The target is SsgB, a sporulation-specific cell division protein from Streptomyces, and the binder is a nanobody (VHH), numbered sequentially along its chain.

Target sequence: MHYHVDQTLHMELVLPSGKRLAVPTRLHYATQDPFAAIIVFQTGTVHQVSWALARDTLTEGLNRPTGQGNVHVWPVGSGPDAELNLALSSPHGTAWLTAPLPVVAQWLGRTYHLVPAGQEVSGLDMDAELSRLLDGAA

Starting nanobody: QVQLQESGGGLVQPGGSLRLSCAASGSVSRIFIMGWYRQAPGKQRELVAAIFDDGITIYADSVKGRFTISRDNAKNTVYLQMNSLKPEDTAVYYCTAVFYSDNERYWGQGTQVTVSS

The site is a β-sheet surface displaying the target's H72, W74, A87, T94 and W96, bordered by loops carrying P65, G69 and G77. Every structure and binding outcome here comes from computation, not experiment. Substitutions are always in the binder, and each variant is built on and compared with the current lead, initially the starting nanobody.

## Variant 1

The predicted outcome of F32H+I56V+F99Y is a large loss of binding. In the lead, CDR1's F32 rests against the target's P65, H72 and W74, CDR2's I56 meets G69 and H72, and CDR3's F99 grazes P65. The variant has no reliable placement. A more polar histidine may suit F32's ring-lined niche poorly, but no substitution is isolated.

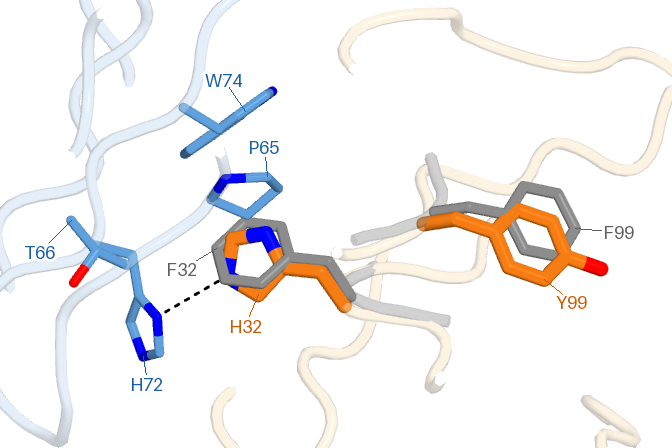
F32H and F99Y near target P65, H72 and W74, with old side chains gray, new ones orange and target residues blue. Dashes in these pictures mark polar contacts in a single prediction; the text goes by what most predictions agree on, which may be fewer bonds.

## Variant 2

With F52S, predicted association is strongly disfavored relative to the current lead. CDR2's F52 lies against the target's H72, W74 and A87. Serine probably leaves that surface uncovered, and the model cannot place the binder with confidence.

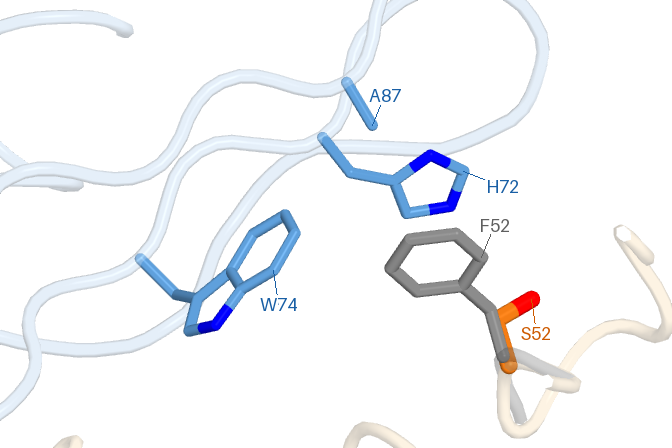
F52S, overlaid on the earlier pose, near target H72, W74 and A87.

## Variant 3

In F52T+Y59R, the binder's modelled hold is much weaker, and its position is uncertain. CDR2's Y59 has no stable target contact to lose, so the likelier cause is that threonine, like serine, cannot replace the F52 ring.

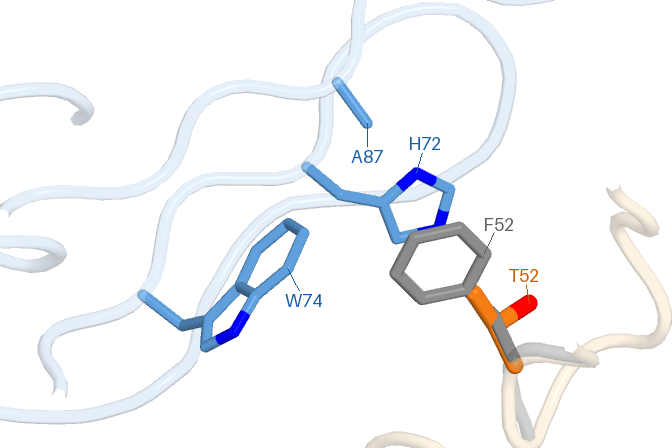
F52T, overlaid on the earlier pose, near target H72, W74 and A87.

## Variant 4

With I56V+F99S, binding is expected to increase, and this becomes the current lead. The shorter V56 still meets the target's G69 and H72, while S99 only brushes P65, as phenylalanine did. These unchanged contacts do not explain the gain.

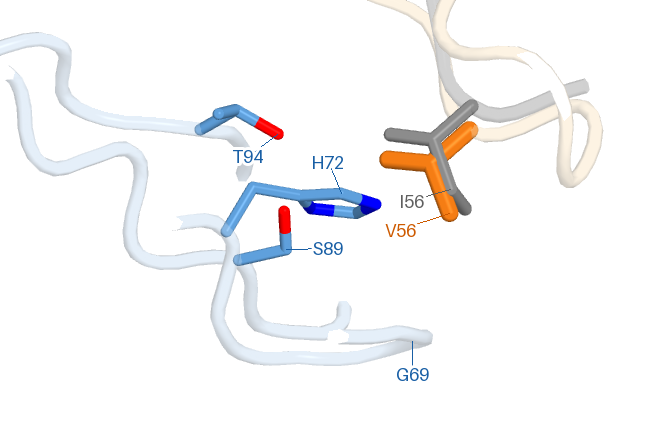
I56V beside target G69, H72, S89 and T94.

## Variant 5

F52H+V56Q is predicted to bind far less tightly than the current lead. Both substitutions put polar groups where hydrophobic side chains met the target's H72, and no dependable pose emerges. Histidine keeps a ring at 52, though a smaller one; either change could be responsible.

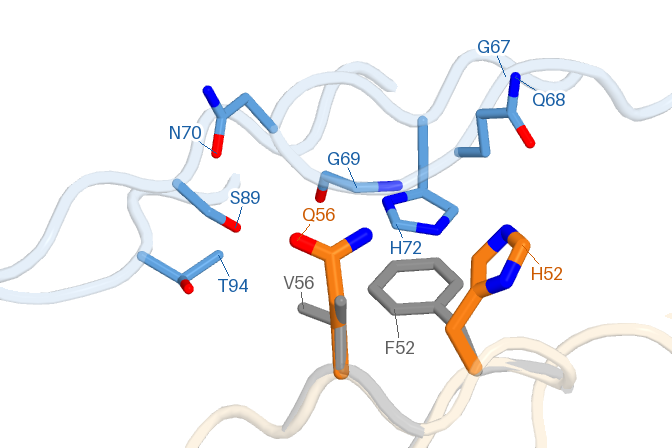
F52H and V56Q, overlaid on the earlier pose, near target G69, N70 and H72.

## Variant 6

Predicted binding with F32R+R105G worsens sharply, leaving no credible pose. Arginine brings a flexible, charged chain to F32's place among the target's P65, H72 and W74, plausibly a poor match. Glycine also removes the CDR3 side chain that lay against target W96.

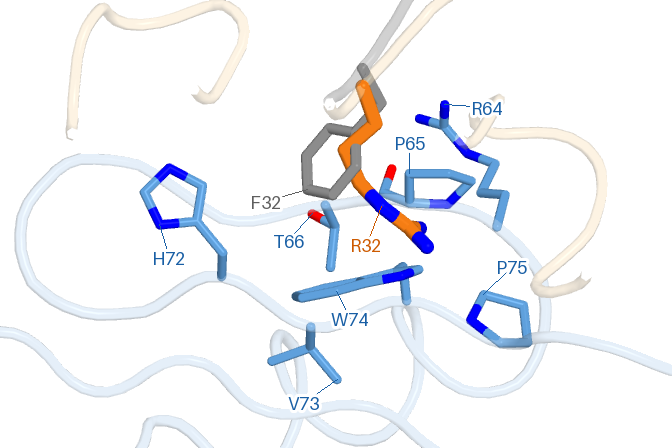
F32R, overlaid on the earlier pose, near target R64, P65, H72 and W74.

## Variant 7

The computed outcome of I33L+V56I is a loss of binding. CDR1's I33 touches the target's W74 and W96, whereas the differently branched leucine reaches only W74. Restored I56 keeps valine's partners, G69 and H72. The lost tryptophan contact may matter, but so may undoing I56V.

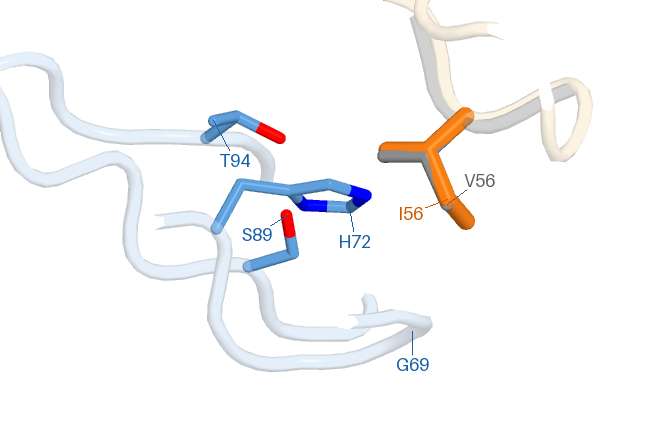
V56I beside target G69, H72, S89 and T94.

## Variant 8

For the binder carrying I58V+Y100F, modelled association is heavily disfavored. CDR2's I58 covers the target's T94 and W96, and CDR3's Y100 leans on P65. Removing just a methyl group and a hydroxyl leaves the binder without a settled placement, though which loss matters is unclear.

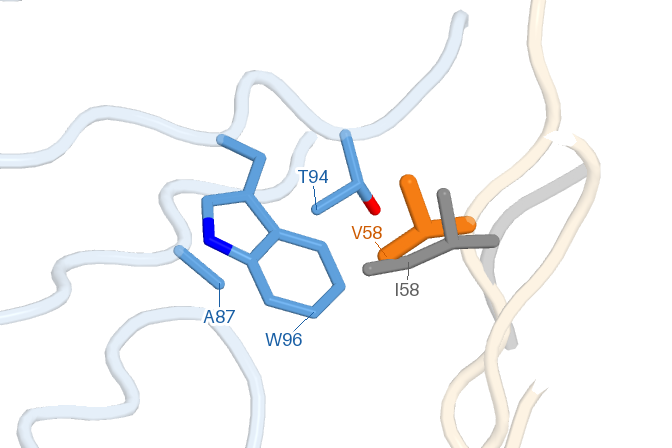
I58V near target A87, T94 and W96.

## Variant 9

In D54Y+T57R, the predicted hold is far weaker. CDR2's D54 hydrogen-bonds to the target's H72 and G69 backbone, bonds that may help orient the loop. The variant docks differently: Y54 contacts target L53, Q68 and V71, and hydrogen-bonds to target T57 and the A54 backbone. The binder's own T57 skimmed T94, while R57 finds no steady partner.

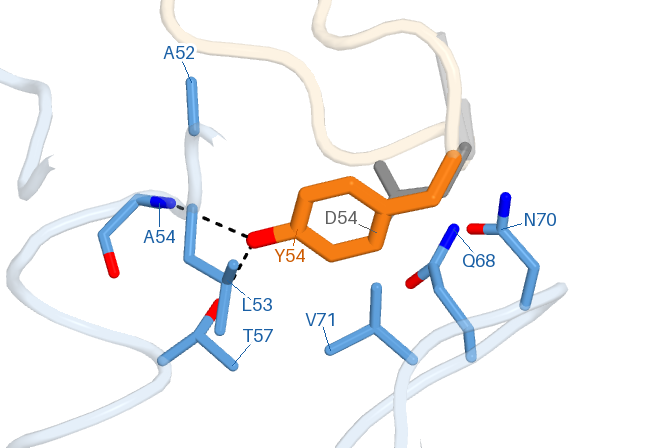
D54Y, with the old binder overlaid on the new pose, near target L53, A54, T57, Q68 and V71.

## Variant 10

With F32Y+D54S+I58T, binding is expected to fall steeply, and no trustworthy pose remains. The substitutions add a hydroxyl to the ring beside target W74, remove the carboxylate that bonds to G69 and H72, and put a polar group against T94 and W96. Any could contribute.

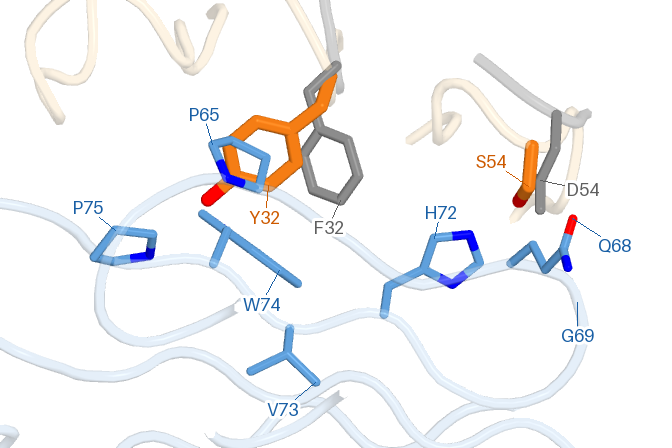
F32Y and D54S, overlaid on the earlier pose, near target P65, G69, H72 and W74.

## Variant 11

V98I+R105E should bind less tightly than the current lead, according to the model. In CDR3, I98 makes fuller contact with target W74 than valine did, but E105 loses arginine's contact with W96. Crowding at 98 or the reversed charge at 105 might explain the decline.

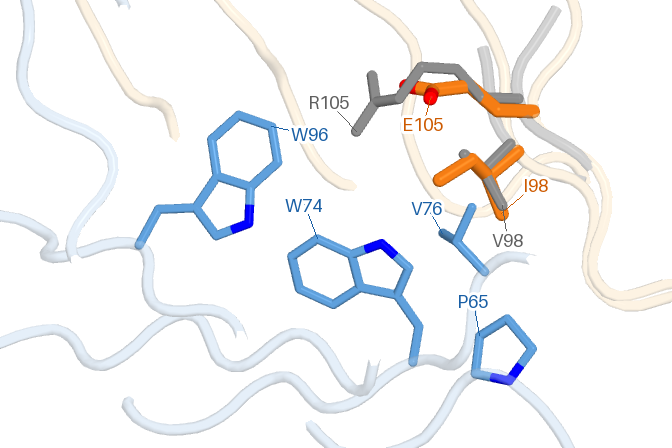
V98I and R105E near target P65, W74, V76 and W96.

## Variant 12

Computed binding with V56R+N103A worsens greatly, and the pose is unresolved. Arginine may be too bulky for valine's spot beside target G69 and H72. Alanine trims CDR3's N103, which touches target P75 and forms a backbone-to-backbone hydrogen bond with G77, although that bond needs no particular side chain.

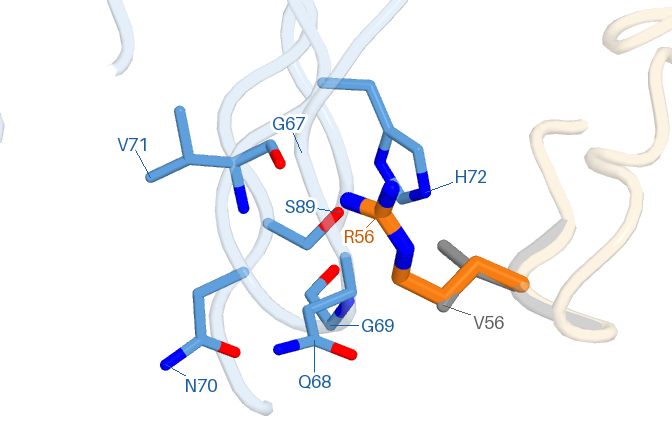
V56R, overlaid on the earlier pose, near target Q68, G69 and H72.

## Variant 13

The predicted outcome of Y59N+S99L+N103R is a gain in binding, making it the current lead. R103 keeps asparagine's contacts, also lies along target V76 and G77, and adds hydrogen bonds to the backbone of G77 and the helix residue L62. Arginine's reach and hydrogen-bond donors suit backbone carbonyls. With N59 still off the interface and L99 only grazing P65, R103 is the likeliest contributor.

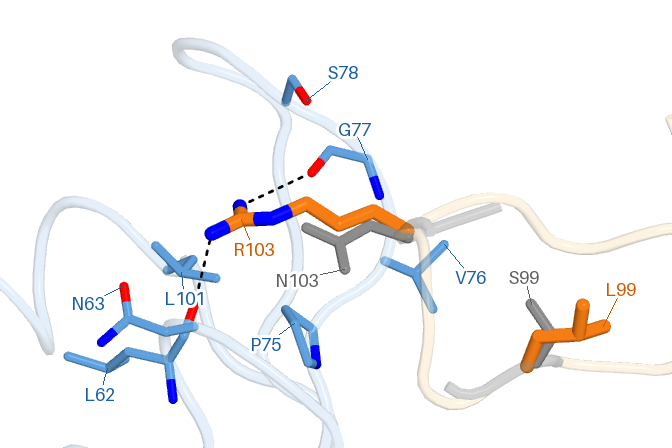
N103R and S99L, shown with target L62, P75, V76 and G77.

## Variant 14

For the binder carrying L99Y+R105G, predicted association is favored, and the lead passes to it. Y99 remains marginal at target P65, G105 gives up W96, and the binder's framework L47 shifts from W96 to P16. The contacts offer no clear explanation. Y99 and G105 appeared in variants 1 and 6, which casts suspicion on the F32 substitutions accompanying them there.

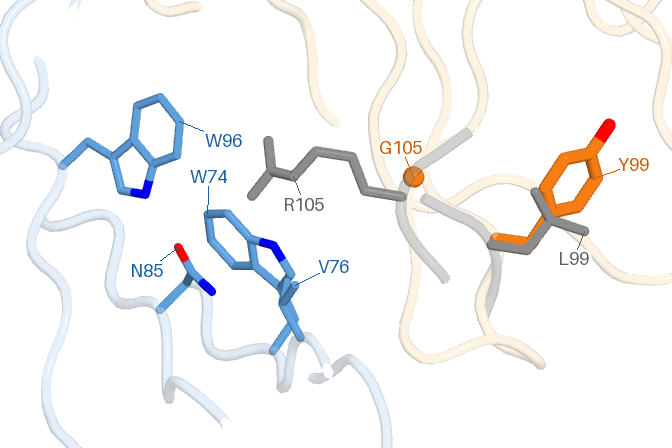
L99Y and R105G near target W74, V76, N85 and W96.

## Variant 15

In F52N+R103T, the modelled hold is much weaker, with no well-defined pose. Asparagine removes the ring over the target's H72, W74 and A87, and threonine is probably too short to reach the L62 backbone. Their separate costs are unknown.

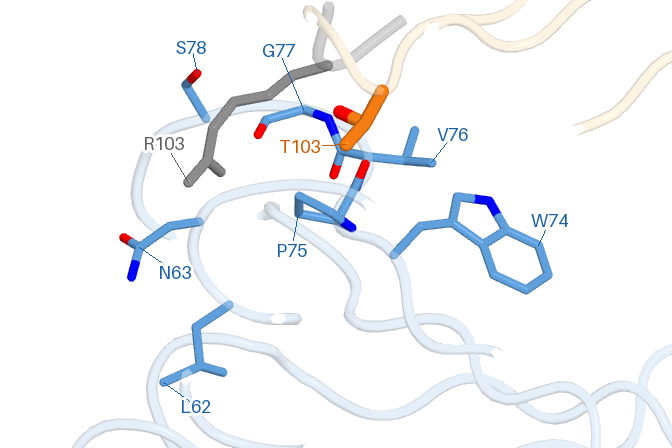
R103T, overlaid on the earlier pose, near target L62, P75 and G77.

## Variant 16

With I58Y, binding is expected to increase, giving a new current lead. Isoleucine by now touches only target T94. Tyrosine spans P16, T94 and W96 and hydrogen-bonds to the V14 backbone, so both its ring and its hydroxyl appear useful. Elsewhere, the binder's I33 regains target W74 and its E46 loses S17.

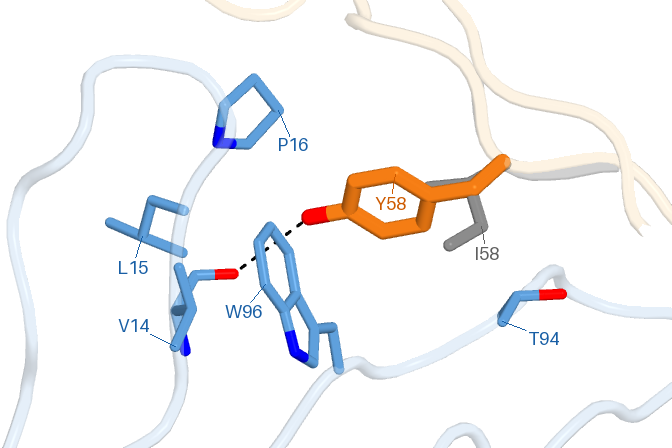
I58Y among target V14, P16, T94 and W96.

## Variant 17

F52Y is predicted to bind far less tightly than the current lead. One added hydroxyl leaves the binder without a convincing pose. The space against the target's H72, W74 and A87 probably lacks room or a polar partner for it.

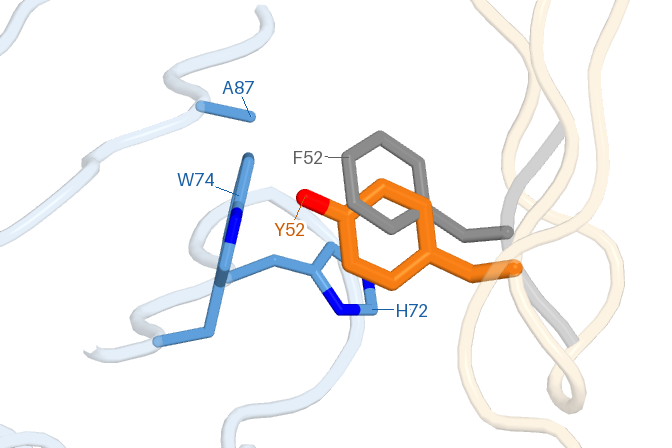
F52Y near target H72, W74 and A87.

## What the target wants

The best design overall is variant 16, carrying I56V+I58Y+Y59N+F99Y+N103R+R105G. It has a confidently modelled interface and far better predicted binding than the start.

Final nanobody: QVQLQESGGGLVQPGGSLRLSCAASGSVSRIFIMGWYRQAPGKQRELVAAIFDDGVTYNADSVKGRFTISRDNAKNTVYLQMNSLKPEDTAVYYCTAVYYSDREGYWGQGTQVTVSS

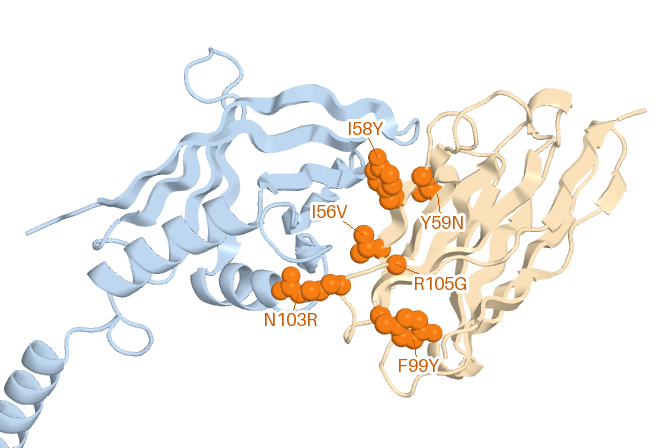
The final complex, with the target pale blue, the binder pale orange and side chains that differ from the start as orange spheres.

The predictions favor a hydrophobic center over the target's H72 and W74, built from the binder's F32, I33 and F52, with a compact V56 alongside and Y100 against target P65. The evidence is firmest at 52, where serine and tyrosine each sharply reduce predicted binding on their own. Position 32 also appears to prefer phenylalanine, though it is only changed in combination.

Around that center, the predictions favor side chains that reach the target's backbone: aspartate at 54 for G69 (and also H72), tyrosine at 58 for V14 while covering P16, T94 and W96, and arginine at 103 for L62 and G77. Only Y58's benefit is isolated. Binder positions 59 and 99 look permissive, and 105 can do without its side chain.

The predictions argue against replacing either central phenylalanine, putting long polar side chains at 56, giving up the carboxylate at 54, or shortening 58 or 103, although most of these warnings rest on combined substitutions.